# Side-chain changes in a minibinder against chorismate mutase

## The target and its site

The target was chorismate mutase, the enzyme that converts chorismate to prephenate in aromatic amino acid biosynthesis, and the binder was a helical miniprotein of 77 residues.

Target sequence: MSVRAVRGAIQLERDDADEIQQATAELMSTIMERNGFTKDDFISAWFTSTPDLHADFPAHGARLMGFTDVPLMCSVEIDVTGAMPRVVRVMAHVESDKPRGEVQHVYLRGAEALRRDIAQ

Starting binder sequence: SNFLSRAGFRMSFSEFMRRMVAEMKNAPKGMSMEEAIRRVARQMGLSVDDVMAYYRENPDLFAYLNIKFFEYARKRQ

Modelled complex:
Amino acid sequence: MSVRAVRGAIQLERDDADEIQQATAELMSTIMERNGFTKDDFISAWFTSTPDLHADFPAHGARLMGFTDVPLMCSVEIDVTGAMPRVVRVMAHVESDKPRGEVQHVYLRGAEALRRDIAQ
Amino acid sequence: SNFLSRAGFRMSFSEFMRRMVAEMKNAPKGMSMEEAIRRVARQMGLSVDDVMAYYRENPDLFAYLNIKFFEYARKRQ
């Protein structure tokens, strides 16, 4: 049994509790779908929100979809001038034998630009 | 993704989820979760049978949608 890391990000339109919850659930579900992960494969998930998102914790969206036995942490993202606004990011660790190069990282709604930043 | 290969469609699972939320917000009183799925699958040009099978086989992927469906259904009274 191996441990793998998976990253993701999603850009929101508004600082709104329902939108934060839905966007986080969309991000986590898409990570699971693209990788064939189930909820029980997750060891931990760490979320960040850009400083302009105050209405709720992203982890609340994850708990709503049943991540109740997985340790979750939320933090504020580093407030770099000119950085993309209204972004929820996740770093998660999972039990998986999937080769590291085959793990699918997920960037949704506007956040696709962050994939290019990683490649640089 | 398994959704794309299984459903034979060009749109991602994340787009399917977004359309599902929109459908549930506008759903007629008494509509089931399965009928909402069928409507969205038809809108997206997906095989309804394949999407329904995927739904039944992947409860973790649909957990959030099921919870929100119940919430919206209660608000409709």

The site centred on a helical stretch of the target comprising Q21, Q22, A25, E26, S29, T30, M32 and E33. Around it lay T38 and K39, a nonpolar patch of G61, L64 and M65, and the pair L108 and R109.

All structures and outcomes were computed rather than measured, each effect coming from a comparison of how predicted interfaces scored. Every round altered the incumbent, the best design so far, and changes were carried forward only when they improved on it.

## Around target M32, E33 and L64

Round 1 combined R39E, at a binder position with no stable target contact, and L61N, which replaced a leucine lying against target M32 and E33. Predicted affinity fell. The variant could not be placed reliably on the target. A polar amide may suit the methionine poorly, although the two changes were not separated.

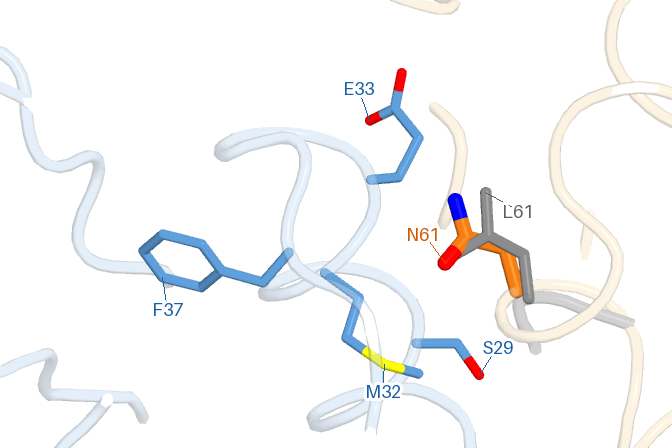
Binder change L61N beside target S29, M32, E33 and F37, with the old side chain gray, the new one orange and target residues blue. Here and below, any dashes link polar atoms that lie close in one sampled model; the text counts only contacts that most of the models share.

Round 2 tested N2R in the binder's opening loop, where the asparagine made a backbone hydrogen bond to target E33. Predicted affinity was essentially unchanged. Arginine kept the bond, as expected of a backbone interaction.

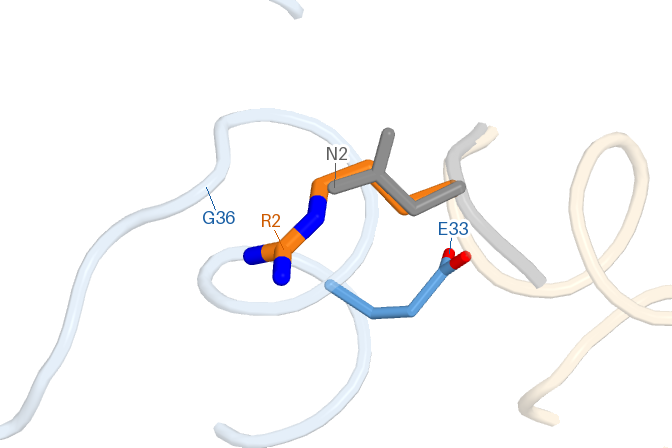
Binder change N2R near target E33 and G36.

Round 3 paired V48P in the binder's third helix with I67V in its fourth; V48 had no lasting target contact, and I67 only grazed target L64. Predicted affinity rose, and the variant became the incumbent. Neither position gained contacts, but binder F13 now reached target T30, binder D60 met target T38, and binder L61 formed a backbone hydrogen bond to target S29. The binder may have settled more closely, through either change or both.

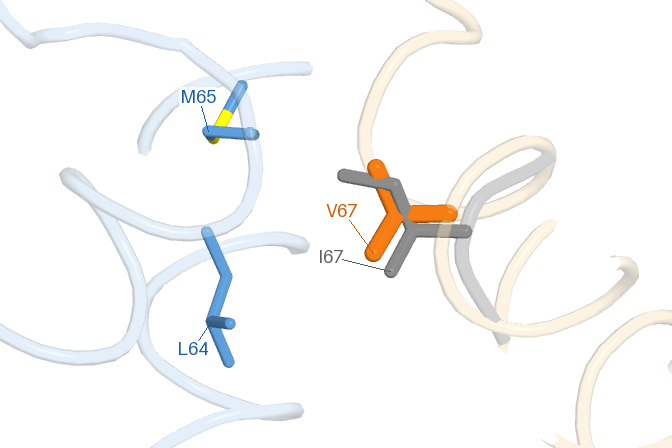
Binder change I67V beside target L64 and M65.

## Target E26, K39 and the helical face

Round 4 introduced R18E and D60Y. Binder R18 formed a salt bridge with target E26, close to the like charge of target R109. Binder D60 rested against target M32, T38 and K39, holding K39 by a salt bridge and a hydrogen bond to its backbone. Predicted affinity fell sharply, and no dependable binding arrangement emerged. Both salt bridges were presumably lost, and the new glutamate may have repelled target E26.

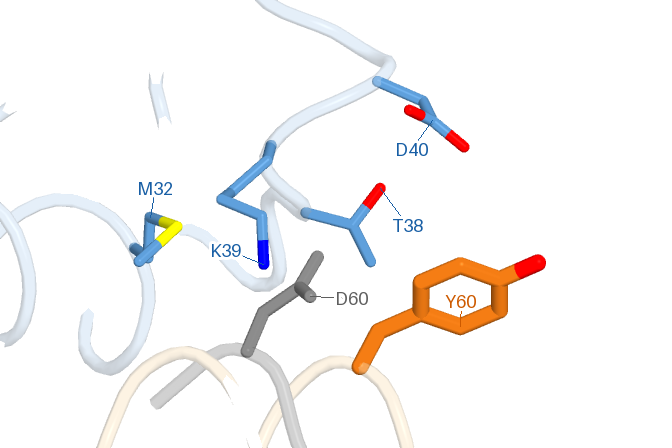
Binder change D60Y, overlaid on the earlier design's pose, with target M32, T38, K39 and D40.

In round 5, N2R altered a residue now just brushing target E33 and R34, while D60N replaced the partner of target K39. A large decrease in predicted affinity followed, with the binder's placement uncertain. Since N2R alone had been neutral, D60N was the likelier cause: asparagine keeps aspartate's shape but lacks the charge that pairs with lysine.

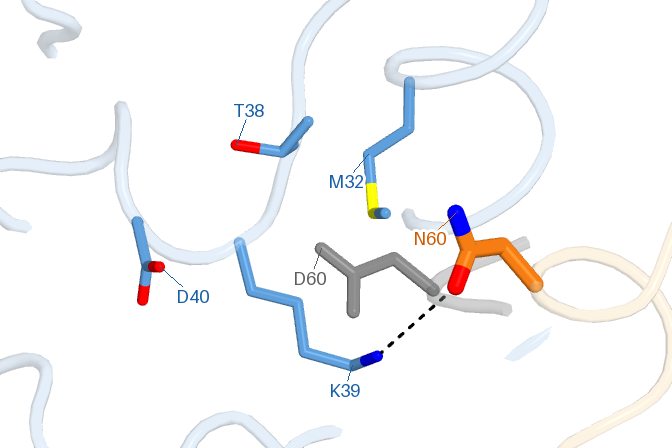
Binder change D60N with target M32, T38, K39 and D40.

Round 6 joined R18L, removing the partner of target E26, to Y64F, at a tyrosine lying on target Q22, A25 and L64. Predicted affinity decreased steeply, leaving no trustworthy model of the complex. This round alone could not distinguish loss of the arginine from loss of the tyrosine hydroxyl.

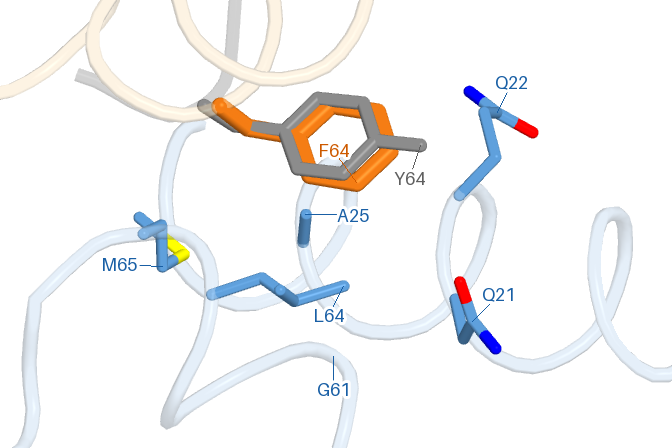
Binder change Y64F among target Q22, A25, L64 and M65.

Round 7 tried F3A and F13L. Binder F3 touched target E33 and made a backbone hydrogen bond to it, while binder F13 covered target S29, T30 and E33. Predicted affinity held about level. Binder A3 disengaged and Y54 no longer leaned on target E33, but L13 still met target S29 and E33. New contacts, including a hydrogen bond from binder S14 to target E26, may have compensated.

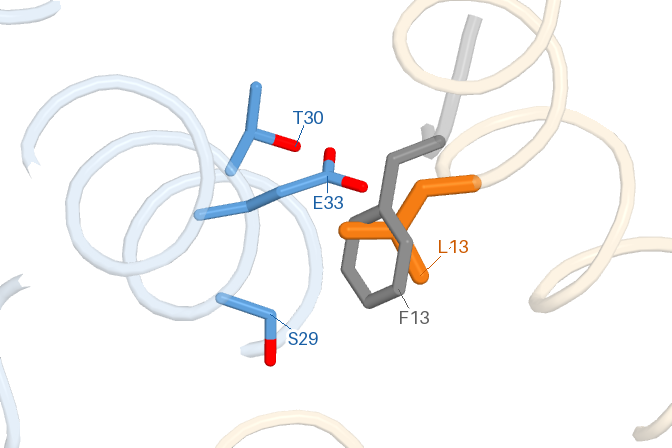
Binder change F13L against target S29, T30 and E33.

Round 8 made R18M and Y64S, again replacing the arginine paired with target E26 and the ring on target Q22, A25 and L64. Predicted affinity fell heavily, and the binder could not be positioned with confidence. Methionine cannot form a salt bridge and serine covers far less surface than tyrosine, so either could have contributed.

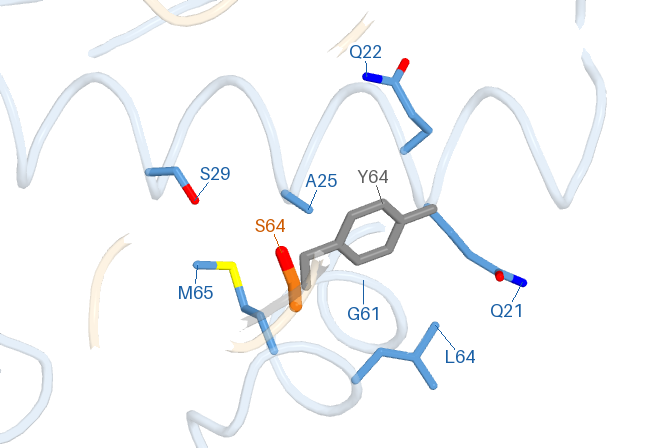
Binder change Y64S, overlaid on the earlier design's pose, with target Q22, A25, L64 and M65.

Round 9 changed one residue, M17F, where the binder's first helix lay against target E26 and S29. Predicted affinity increased, and F17 joined P48 and V67 in the incumbent. The ring kept both contacts and added target A25. A broad, rigid side chain probably fitted the space over this small alanine better than flexible methionine.

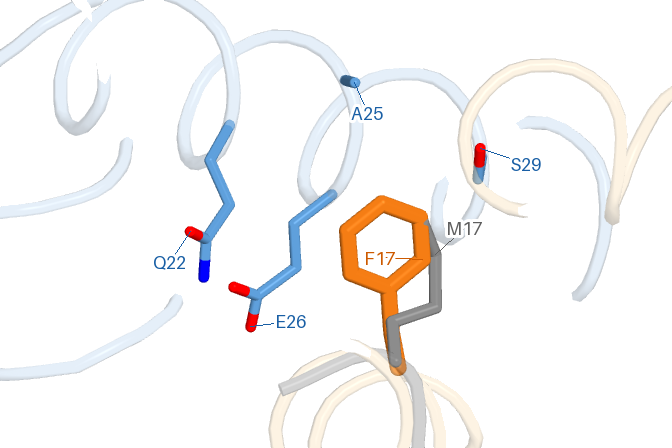
Binder change M17F with target Q22, A25, E26 and S29.

Round 10 combined S14K, at a serine touching target E26 and L108, with V21L, at a valine touching target Q22. The result was a large fall in predicted affinity. Binder L21 still met target Q22, while K14 kept target L108 and exchanged E26 for a salt bridge with target E112. Either larger side chain may have crowded the interface, and the added ion pair evidently did not offset the cost.

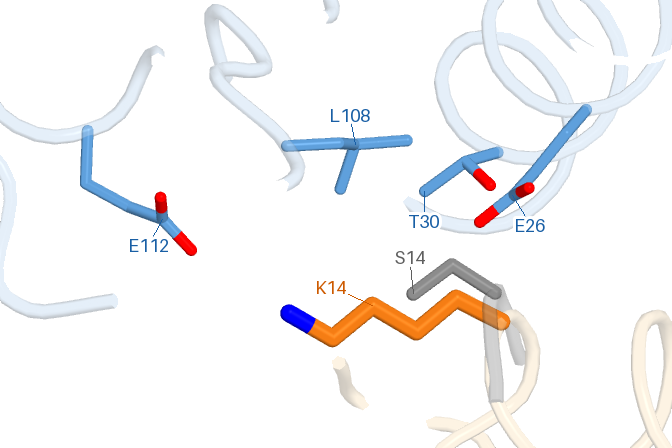
Binder change S14K with target E26, T30, L108 and E112.

Round 11 tested D60M alone, replacing the aspartate that engaged target M32, T38 and K39. Predicted affinity decreased greatly. Methionine touched target M32, K39, M65, G66 and F67 but made neither polar bond to K39. The binder shifted, its F13 leaving target S29 and E33 for Q22. The aspartate's bonds therefore seemed to fix the binder's position in a way that nonpolar contact could not.

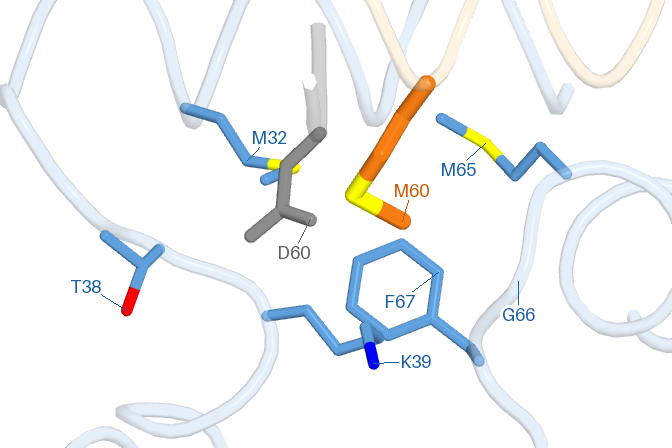
Binder change D60M with target M32, T38, K39, M65, G66 and F67.

## Target E33 and the surface around A25

Round 12 made L4I, at a binder loop residue in glancing contact with target E33. Predicted affinity scarcely moved. Isoleucine made no lasting contact, and the hydrogen bond from binder Y54 to target E33 disappeared, as did the contacts of binder D60 with target T38 and binder Y64 with target M65. These interactions probably contributed little.

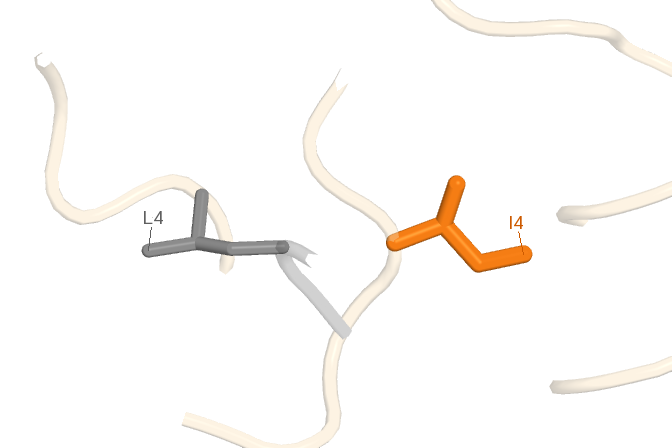
Binder change L4I, with no target residue near enough to draw.

Round 13 coupled L4Y, at that same position near target E33, with Y64H, at the ring spanning target Q22, A25, L64 and M65. Predicted affinity fell markedly. Binder Y4 remained marginal, whereas H64 retained only target A25. The smaller, more polar histidine was thus the likelier cause, though it was not tested alone.

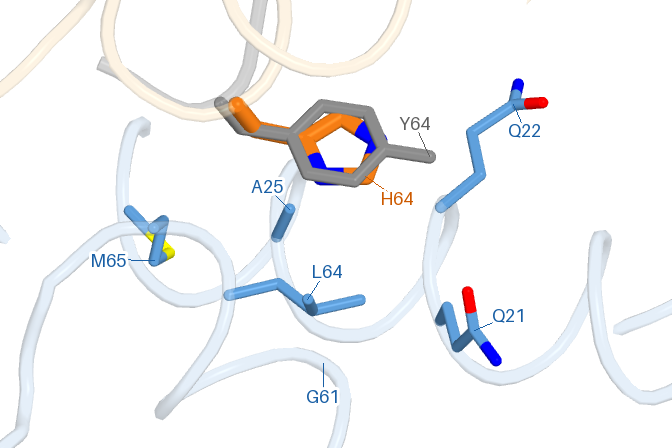
Binder change Y64H among target Q22, A25, L64 and M65.

In round 14, Y54K replaced the tyrosine hydrogen-bonded to target E33, and V67M lengthened a residue that skimmed target L64. There was no appreciable change in predicted affinity. Binder K54 formed no stable contact despite its complementary charge, while M67 settled against target L64. The effects may have been small or may have cancelled.

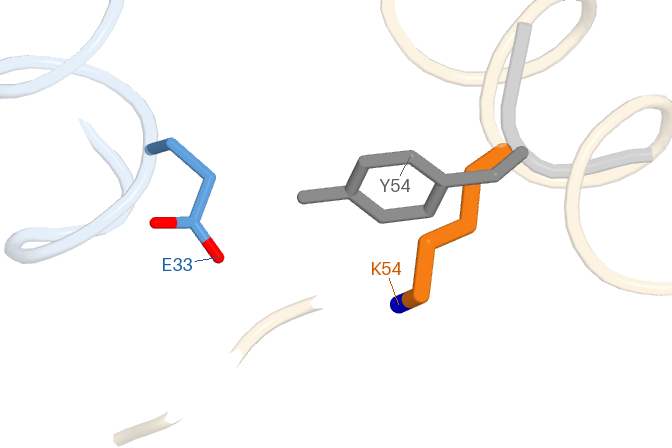
Binder change Y54K near target E33.

Round 15 combined L61F, at the leucine contacting target S29, M32 and E33, with Y64F, at the tyrosine on target Q22, A25, L64 and M65. Predicted affinity stayed about the same. Binder F61 kept target M32 and E33 without the backbone bond to S29, and F64 kept the tyrosine's partners and added target Q21. The hydroxyl appeared dispensable, pointing to R18L as the main liability in round 6.

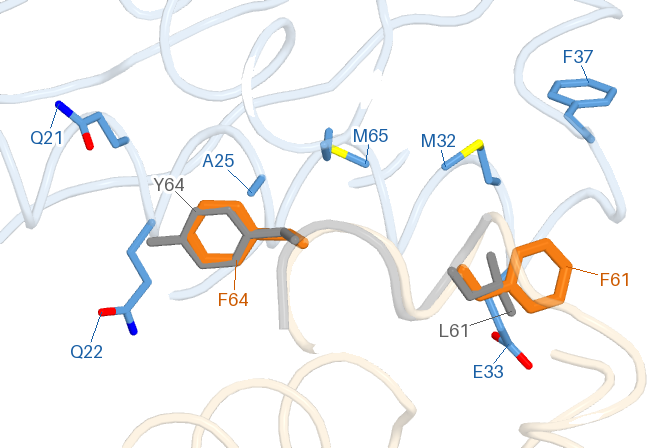
Binder changes Y64F and L61F with target Q21, Q22, A25, M32, E33 and M65.

Round 16 paired S1T, at a residue lightly touching target E33, with Y54T, at the tyrosine hydrogen-bonded to that glutamate. Predicted affinity was again little altered. Binder T1 stayed peripheral, T54 lost contact, and Y64 no longer met target M65. As in rounds 12 and 14, the bond from binder position 54 seemed expendable.

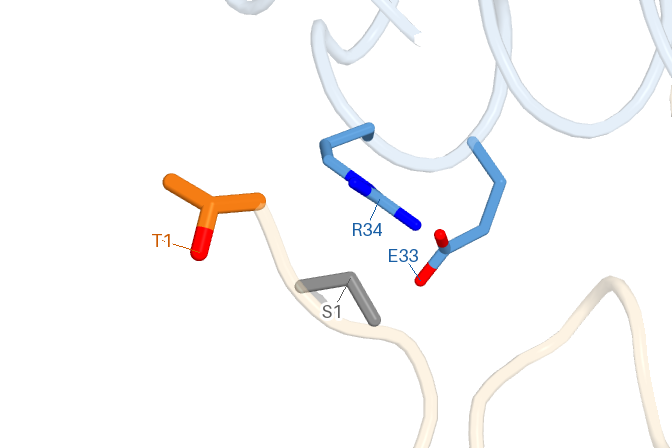
Binder change S1T beside target E33 and R34.

## From target K39 to the binder's first helix

Round 17 introduced Y54Q and D60N, replacing partners of target E33 and K39 respectively. Predicted affinity decreased sharply, and no reliable complex was obtained. Position 54 had tolerated other residues, whereas every variant lacking binder D60 had fared much worse, so the missing carboxylate was the probable cause.

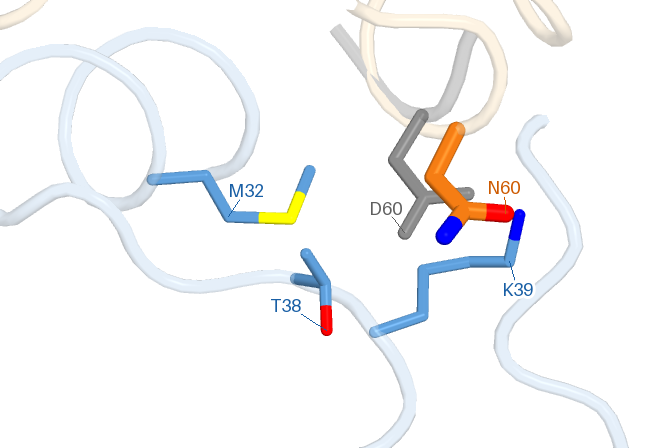
Binder change D60N, overlaid on the earlier design's pose, with target M32, T38 and K39.

Round 18 tried F17V, at the ring over target A25, E26 and S29, together with L61M, at the leucine on target M32 and E33. Predicted affinity fell far below the incumbent's, with the binding geometry unresolved. Valine is shorter than methionine or phenylalanine and less favorable in helices, which could explain the loss, but L61M may have shared in it.

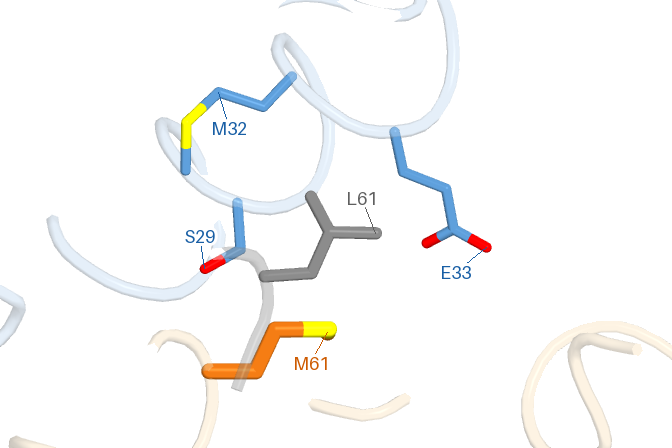
Binder change L61M with target S29, M32 and E33.

Round 19 combined N2R, at the asparagine grazing target E33, with M24L, at a first-helix residue without sustained target contact. Predicted affinity rose, and both changes were kept. Neither new residue touched the target consistently, so the contacts did not explain the gain. N2R had been neutral in the starting design, hinting at a role for M24L, which was never tested alone.

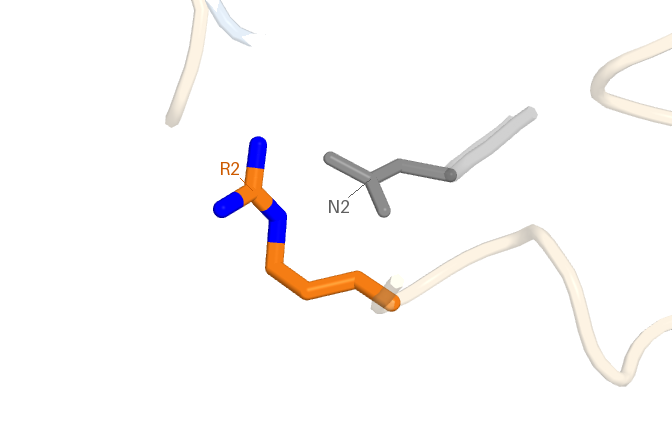
Binder change N2R, with the old binder overlaid on the new pose and no target residue near enough to draw.

## The interface as a whole

The round 19 design was the best overall. It carried N2R, M17F, M24L, V48P and I67V, had a confidently modelled interface, and far exceeded the starting design in predicted affinity.

Final binder sequence: SRFLSRAGFRMSFSEFFRRMVAELKNAPKGMSMEEAIRRVARQMGLSPDDVMAYYRENPDLFAYLNVKFFEYARKRQ

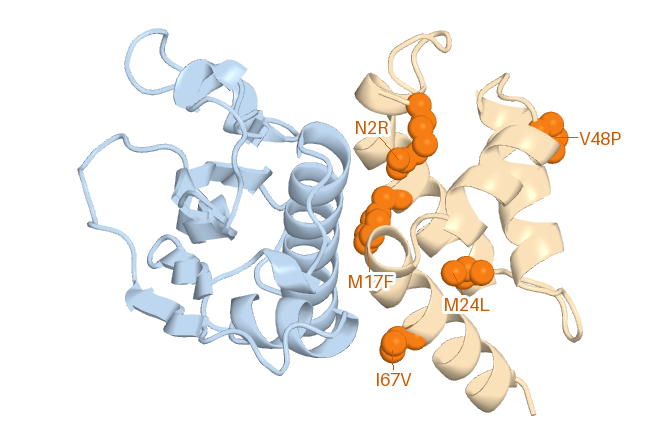
The final complex, with the target pale blue, the binder pale orange and side chains that differ from the start as orange spheres.

The predictions favored an interface carried by the binder's first and fourth helices. On the fourth, the clearest preference was aspartate at 60, bonded to both the charge and the backbone of target K39. Position 61 suited leucine or phenylalanine against target M32 and E33, and position 64 suited tyrosine or phenylalanine across target Q22, A25 and L64. On the first helix, they favored phenylalanine at 17 over target A25 and, on the evidence of paired changes only, arginine at 18 opposite target E26, with either phenylalanine or leucine at 13. The binder's opening loop and position 54 were permissive.

The predictions argued most firmly against replacing binder D60. They also disfavored designs that removed R18, put serine or histidine at 64 or asparagine at 61, combined valine at 17 with methionine at 61, or enlarged positions 14 and 21 together.